The starting design is a 77-residue minibinder that lays its helix against a heme oxygenase from an unclassified Solibacillus.

Target sequence: MYTVTNRILVKKGMGHKMAPAFTSGKALLNWGGFHKVEVNVCTQDEAHDEMNVMMYWDTLEQFEAWRASDDFKAAHSRGSEGSGGHGESPVISNRVVISEIVAVLA

Starting binder: MKKKRKRRLRMEYRAKVKNGEESWADMFFAMQDMALDAQEEAERRGIKNYELELNIYFDEEEDEYDIVLRVYEIEEE

Backbone model:
């Protein structure tokens, strides 16, 4: 089993406010090999909150199949234009980490 | 403080997500995909010391979110 973790830095104080919205999508529940998504919030850093949006997949091949799917691509559009938005972004950065679960104590 | 870390923009990725009931889940998918693409490209180019900057803006006129991911290479001065 693998975890695909999107580690998202947000402005201090925003982690608990934003985190619940990241589990609102239901289409993922129908994908083969998908187990769950969960979000945790780390508030230990004085400058930021960190949200970790963790997906659990049986195999990386199933995760990649989802990434390549029409359902995934229909959820957003990629491009080189898009400058109509204004204001301050609550999100600062993100990084994706892919890990294999090799041992469990339960 | 007086010392500033130098950084240089190497790549930029953009996405749009329509406002809606599941828009934040859609944005999560987009930012994850964009970061994977950026990380893979940085590896392919041999960019070893970099950071990802992500910004999400709401476009009231189009009723959609604009997502911008930028890859900055960190340079020592």
């Amino acid at each position: 089993m693998y975890t695909v973790t999107n580690r998202i830095l947000v402005k201090k104080g925003m982690g608990h406010k934003m985190a619940p919205a990241f589990t609102s999508g239901k289409a993922l529940l129908n994908w083969g090999g998908f187990h769950k998504v969960e979000v945790n919030v780390c508030t230990q850093d004085e400058a930021h909150d960190e949200m970790n949006v963790m997906m659990y997949w049986d195999t990386l091949e199933q995760f990649e199949a989802w990434r390549a799917s029409d359902d995934f691509k229909a959820a957003h559009s990629r491009g080189s234009e898009g400058s109509g938005g204004h204001g301050e972004s609550p999100v600062i950065s993100n990084r994706v980490v892919i890990s294999e679960i090799v041992a469990v104590l339960a | 403080m007086k010392k500033k870390r130098k950084r240089r923009l190497r790549m930029e990725y953009r996405a749009k997500v329509k406002n809606g009931e599941e828009s934040w889940a859609d944005m999560f998918f987009a930012m994850q995909d964009m970061a994977l693409d950026a990380q893979e490209e940085a590896e392919r180019r041999g960019i070893k010391n970099y950071e990802l900057e992500l910004n999400i803006y709401f476009d009231e006129e189009e009723d959609e979110y604009d997502i911008v991911l930028r890859v900055y290479e960190i340079e020592e001065e």

On that helix, F28 and F29 meet hydrophobic target residues, while D33 and D37 form salt bridges with the target's R67 and R78. The binder's first strand pairs with the target backbone at S77 and G79, and its second at I92.

All structures and outcomes here are computed, not measured in a laboratory. Each variant is built on the incumbent, the best design so far, and compared with it. Changed residues always belong to the binder.

## Variant 1

L36 packs against target F63, R67 and V96, while F58 grazes G85 and H86. With L36A and F58K, does the binder hold on any differently?

Prediction: Yes, it loses much of its hold. No reliable pose emerges. Alanine may leave a hydrophobic gap, though the new lysine could also be responsible.

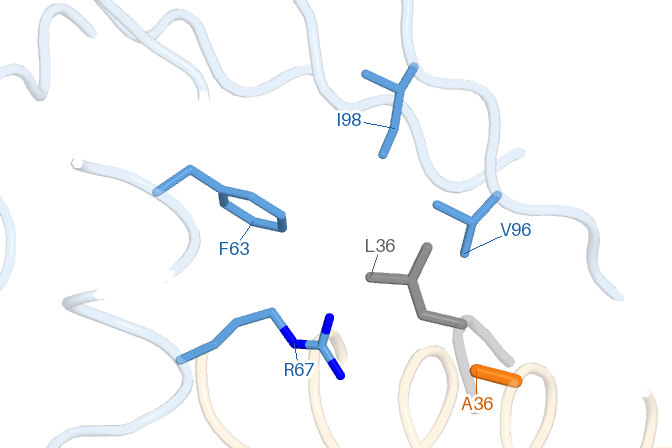
L36A near target F63, R67 and V96, with the old side chain gray, the new one orange and target residues blue. The close-ups each come from a single predicted structure, whose polar contacts are dashed; the description keeps to bonds found in a majority of the models.

## Variant 2

A15 brushes target H76 to R78, D33 pairs with R67 and R78, and L36 rests on F63. Does binding get better or worse with A15F, D33T and L36F?

Prediction: Much worse, most likely. The binder cannot be placed confidently. Threonine removes a charge suited to the arginines, and either phenylalanine might crowd the interface.

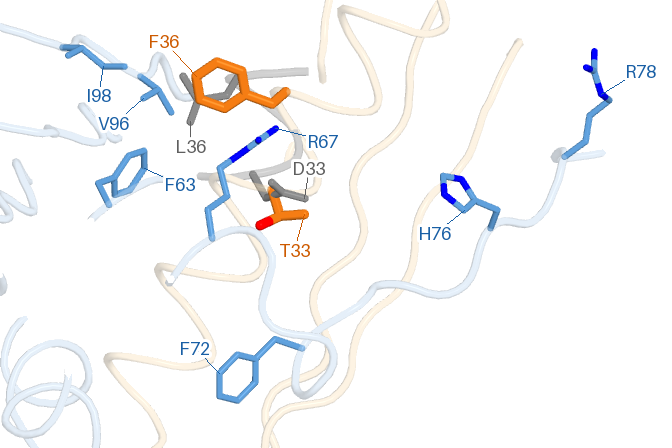
L36F and D33T near target F63, R67 and R78.

## Variant 3

Q39 and D66 hydrogen-bond to the target backbone at V96 and G85, and D59 touches G84. Are Q39M, D59R and D66N a good idea for binding?

Prediction: A bad idea; binding drops sharply. With no dependable pose, the cause is uncertain, but methionine cannot replace glutamine's hydrogen bond.

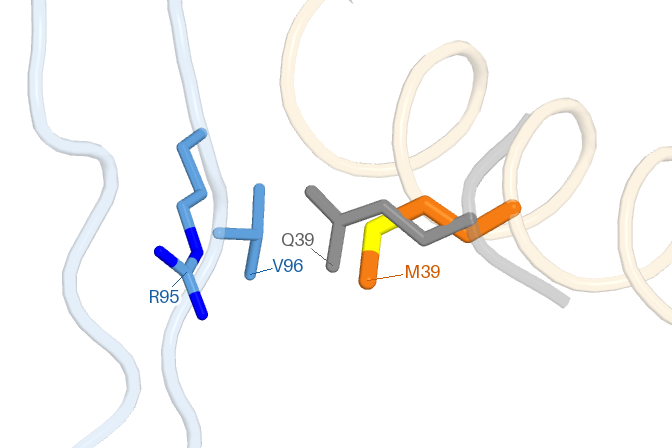
Q39M beside target R95 and V96.

## Variant 4

K16 pairs with the backbone of target S77, W24 covers M18, A21 and F22, and D33 faces the arginines. Should K16N, W24V and D33R go into affinity maturation?

Prediction: No; they seem to undermine binding severely. The complex has no convincing arrangement. R33 would put positive charge among the target's arginines, and valine offers less surface than tryptophan.

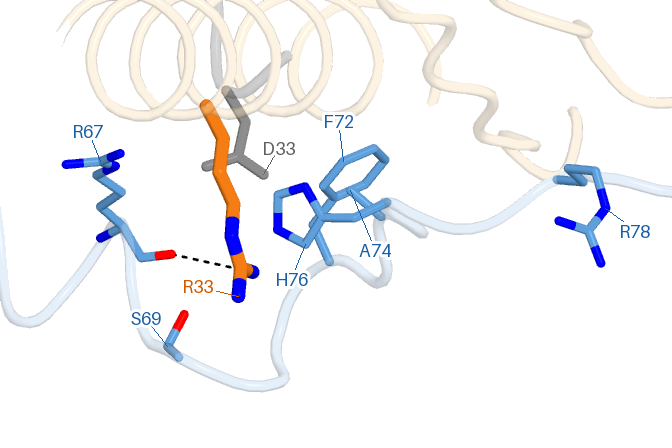
D33R near target R67, F72 and R78.

## Variant 5

A35 and L69 barely reach target N94, while L36 sits against F63, R67 and V96. Would A35R, L36Q and L69K make the complex more or less stable?

Prediction: Far less stable. No trustworthy pose is found. Replacing hydrophobic residues with polar or charged ones may disrupt the interface or the binder's own fold.

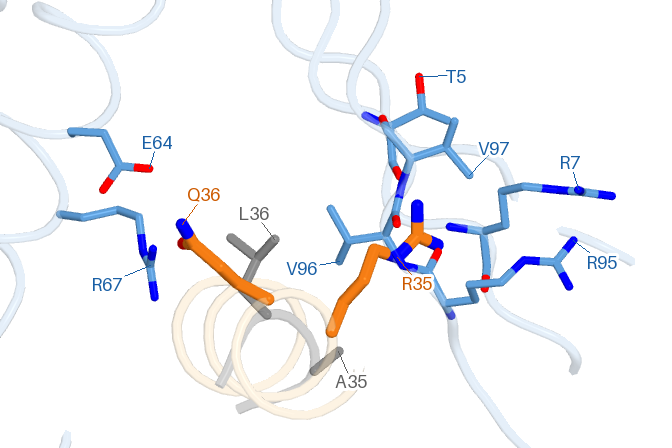
L36Q and A35R, laid onto the incumbent's pose, near target R67, R95 and V96.

## Variant 6

W24 contacts target M18, A21 and F22, F28 contacts N6 and V53, and M34 lies on R78. Do W24Q, F28A and M34Y tighten or loosen binding?

Prediction: They loosen it, by the look of it. Q24 keeps only target A21, A28 touches F22 instead, and Y34 stays on R78. Removing the large rings probably leaves hydrophobic surface poorly covered.

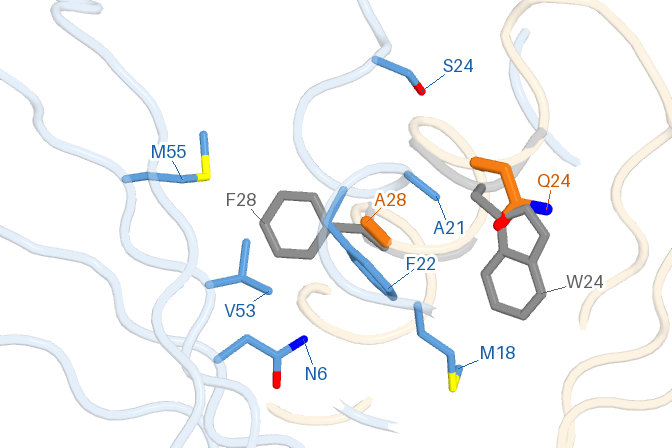
F28A and W24Q near target N6, M18, F22 and V53.

## Variant 7

Y13 skims target R78, while L54 packs on V91 and S93 and pairs with I92's backbone. Do Y13D and L54T alter the binder's hold?

Prediction: Yes, it holds on far better. D13 forms a salt bridge with target R78, and T54 keeps leucine's contacts while adding a hydrogen bond to N94. Binder N55 also bonds to target V91's backbone, although R14 loses touch with target S80 to G82. Charge complementarity and a polar residue well suited to strands may both help. Both changes enter the incumbent.

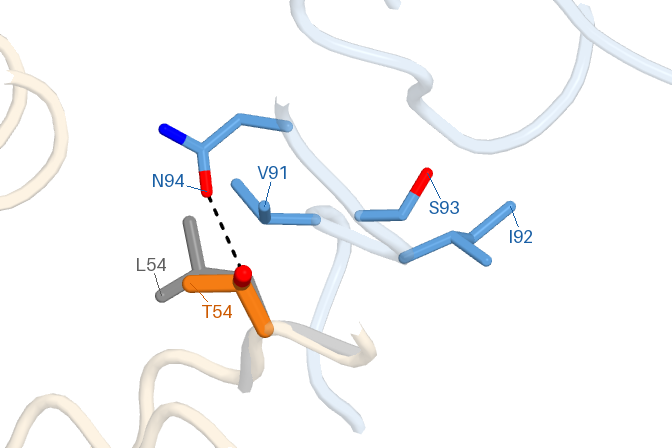
L54T beside target V91, I92, S93 and N94.

## Variant 8

A15 now rests on target R78, and E40 just reaches R67. Is binding better or worse with A15E and E40Q?

Prediction: Most likely neither. E15 hydrogen-bonds to target H76, and Q40 makes no lasting contact. Binder D33, M34 and D37 lose their contacts with target R78, so gains and losses may cancel. The incumbent stays.

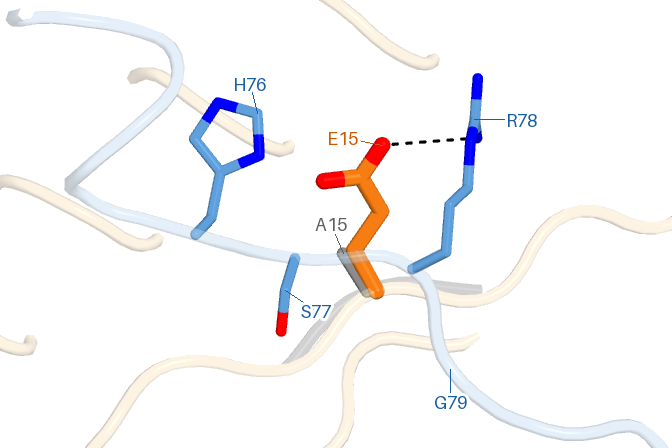
A15E near target H76, S77 and R78.

## Variant 9

D37 bridges target R67 and R78, while E53 grazes I92 and S93 and D59 grazes G84. Are D37F, E53K and D59P a good idea?

Prediction: A bad idea; binding falls. F37 lies against target R78, K53 remains peripheral, and P59 has no stable contact. Packing probably compensates poorly for the lost salt bridges.

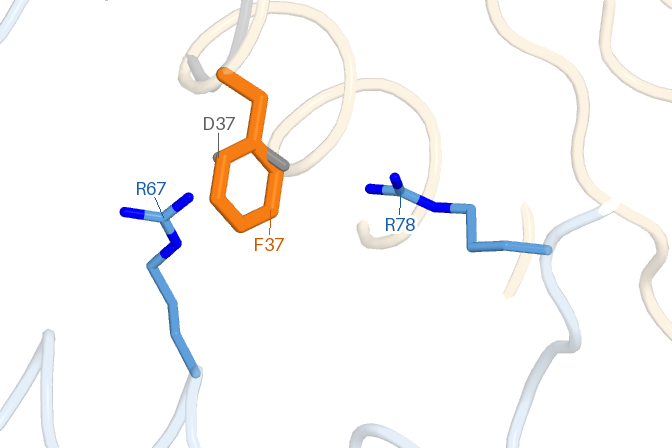
D37F beside target R67 and R78.

## Variant 10

D33 engages target R67, R78 and F72, while L52 lightly touches I92 to R95. Do D33N and L52R belong in affinity maturation?

Prediction: No; they seem to weaken binding. N33 only brushes target R67 and D70, and R52 presses against the like-charged R95. Lost attraction and added repulsion are both plausible causes.

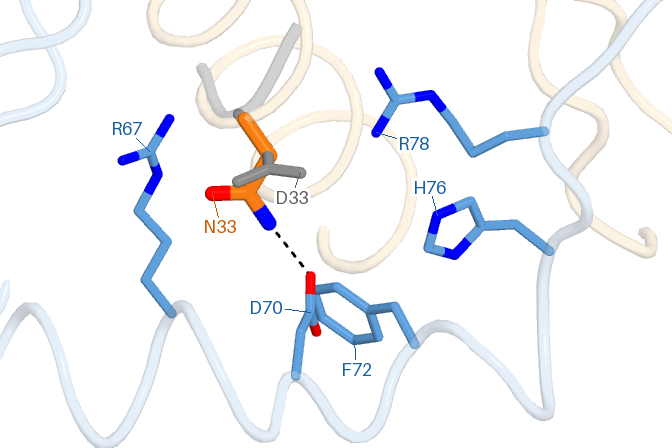
D33N near target R67, D70, F72 and R78.

## Variant 11

D13 pairs with target R78, D37 with R67 and R78, and M31 packs on I8, V91 and N94. How would D13E, M31L and D37N affect the complex's stability?

Prediction: It would be less stable. E13 keeps its salt bridge, but L31 retains only a backbone hydrogen bond to target N94, and N37 merely hydrogen-bonds to R67. A new salt bridge from binder E40 to target R67 apparently cannot offset the lost packing and charge.

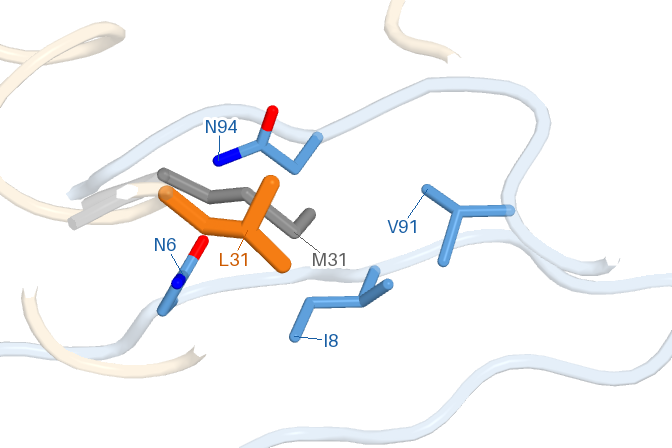
M31L near target I8, V91 and N94.

## Variant 12

L36 nestles against target F63, R67 and V96, and D37 pairs with the arginines. With L36Y and D37W, is binding tightened or loosened?

Prediction: Loosened, it appears. Y36 hydrogen-bonds to target E64 and reaches I98 but leaves F63, while W37 scarcely meets R67. The added bulk seems a poor trade for the salt bridges and leucine's fit.

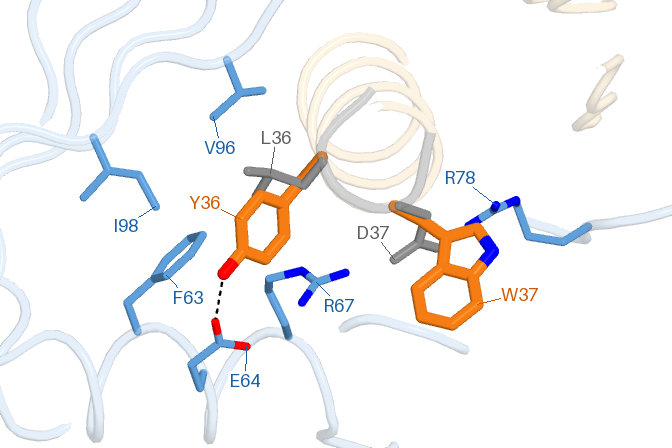
L36Y and D37W near target F63, E64, R67 and R78.

## Variant 13

D33 forms salt bridges with target R67 and R78, while N55 touches S89 and bonds to V91's backbone. Do D33N and N55Q affect the binder's hold?

Prediction: Yes, its hold slackens. N33 hydrogen-bonds to target R67 and stays on F72, without salt bridges. Q55 keeps S89 but loses the V91 bond. Charge at 33 and side-chain length at 55 may both matter.

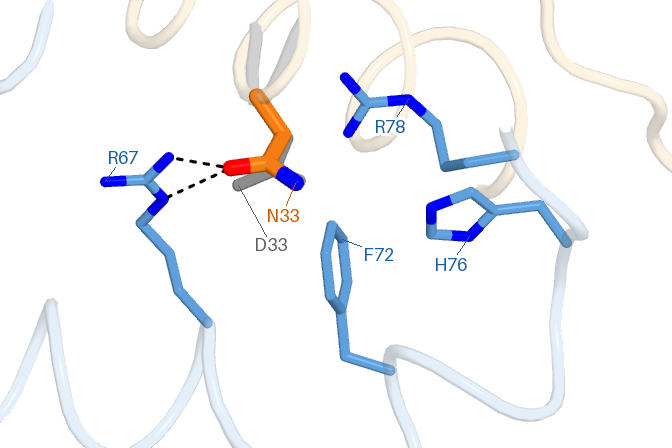
D33N beside target R67, F72 and R78.

## Variant 14

V17 packs on target H76, and D33 reaches R67, R78 and F72. Does binding improve or worsen with V17W and D33E?

Prediction: It most likely worsens. W17 shifts to target F72 and A74, and E33 keeps R67 and F72 but loses R78. The charge is preserved, so glutamate's extra length or tryptophan's bulk may be responsible.

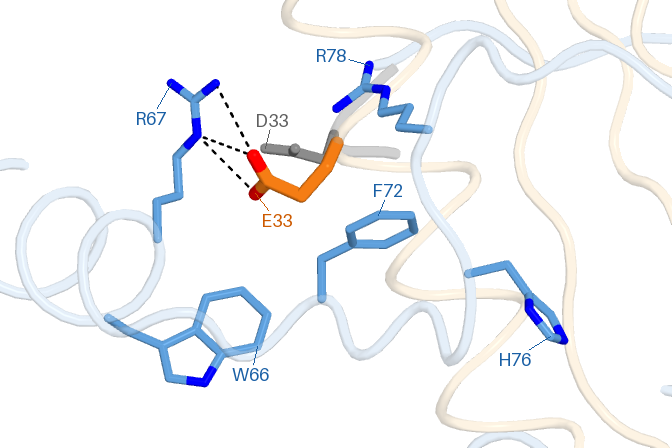
D33E near target R67, F72 and R78.

## Variant 15

E21 has no regular target contact, Y50 hydrogen-bonds to and packs on target R95, and I56 meets S89 and V91. Are E21P, Y50F and I56V a good idea?

Prediction: A good idea; affinity rises. P21 grazes target A21 and T23, F50 lets go of R95, and V56 keeps isoleucine's contacts. Binder E22 gains hydrogen bonds to target S24 and G25. Proline may steady this loop, though no change is tested alone. All three enter the incumbent.

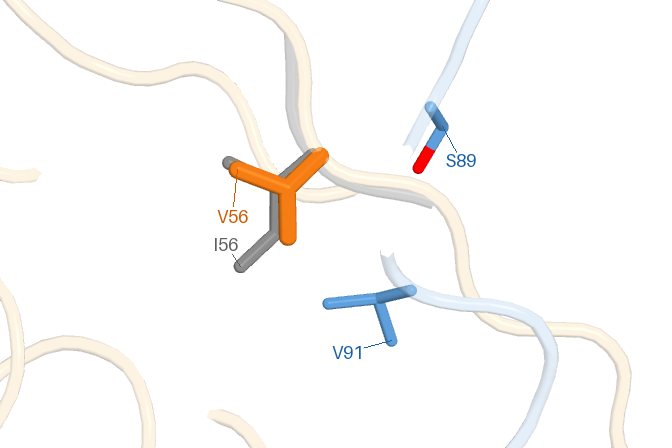
I56V beside target S89 and V91.

## Variant 16

R14 pairs with target G79's backbone, and F28 now packs among I8, M18, P20, M51 and V53. Should R14V and F28N go into affinity maturation?

Prediction: No; they seem to undermine binding. V14 preserves the backbone pairing. N28 adds a hydrogen bond to target N6 but packs only on F22 and V53, and binder E22 loses its bonds to target S24 and G25. Asparagine is probably too small and polar for this pocket.

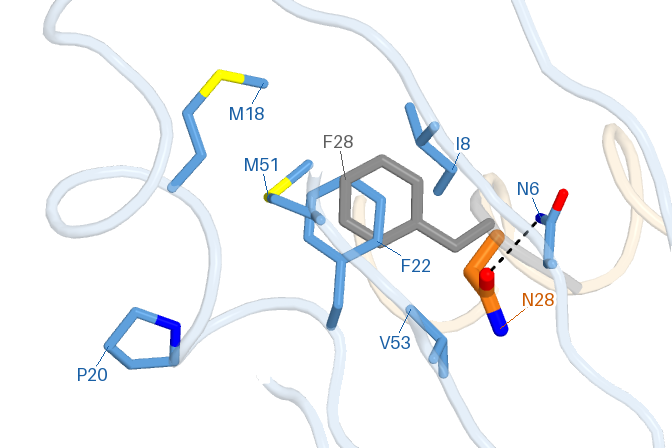
F28N among target N6, I8, M18, M51 and V53.

## Variant 17

R14 meets target G79, F28 fills its pocket, and E62 has no steady partner on the target. Would R14V, F28N and E62K make the complex more or less stable?

Prediction: Less stable. V14 and N28 behave as before, and K62 finds no partner either. The underfilled pocket remains the likely explanation.

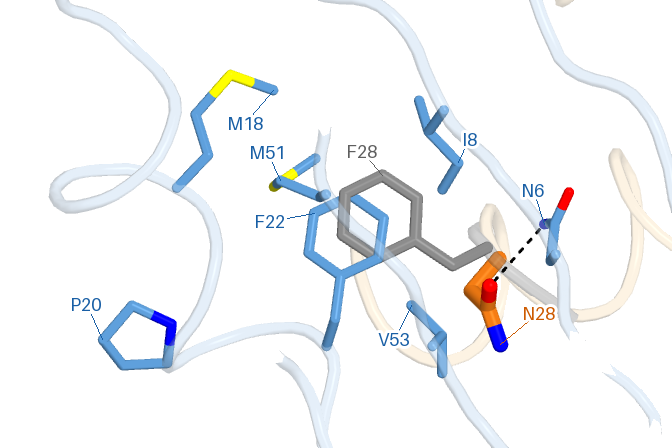
F28N near target N6, P20, F22 and V53.

## Variant 18

A25 rests on target F22, R14 pairs with G79, and F28 packs around M18 and V53. Do R14V, A25S and F28N tighten or loosen binding?

Prediction: They appear to loosen it. S25 hydrogen-bonds to target G25's backbone and V14 stays paired, but N28 again misses most of the pocket and binder E22's hydrogen bonds vanish. The new polar contacts seem unable to replace these losses.

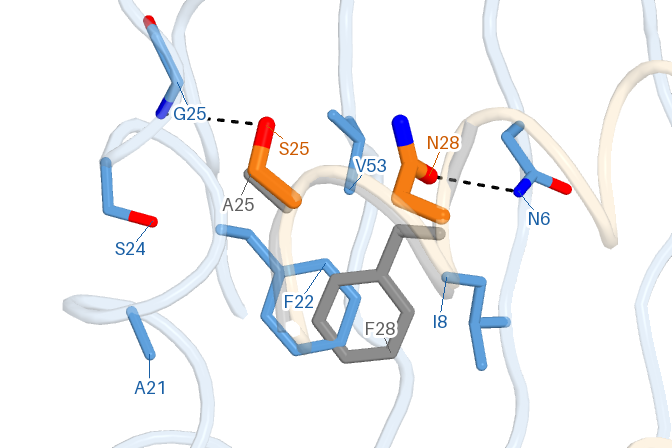
F28N and A25S near target N6, F22, G25 and V53.

## What the target wants

The best design is variant 15, which carries Y13D, E21P, Y50F, L54T and I56V. It has a confidently modelled interface and is predicted to bind far better than the start.

Final binder: MKKKRKRRLRMEDRAKVKNGPESWADMFFAMQDMALDAQEEAERRGIKNFELETNVYFDEEEDEYDIVLRVYEIEEE

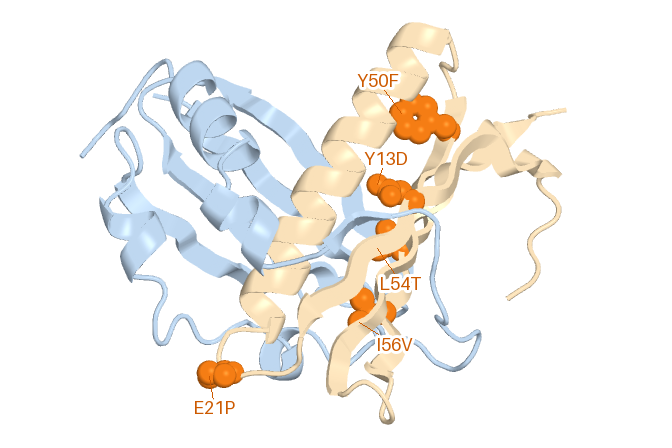
The final complex, with the target pale blue, the binder pale orange and side chains that differ from the start as orange spheres.

Because changes came in groups, preferences at single positions are inferences. The predictions favor aspartates at binder positions 13, 33 and 37, facing the target's R78 and R67. They also favor a hydrophobic helix face: aromatics at 24, 28 and 29 against the surface formed by target M18, F22, V53 and W66, methionine at 31, and leucine at 36 against target F63 and V96.

Around that center, they favor backbone pairing through binder 14, 16 and 54, with threonine at 54 and asparagine at 55 adding hydrogen bonds. Proline at 21 accompanies E22's new bonds to the target.

Avoid removing or reversing the charge at 33 and 37, shrinking the rings at 24 and 28, or placing positive charge beside the target's arginines. Every variant that replaces L36, whether with a smaller, larger or polar residue, is also predicted to bind worse.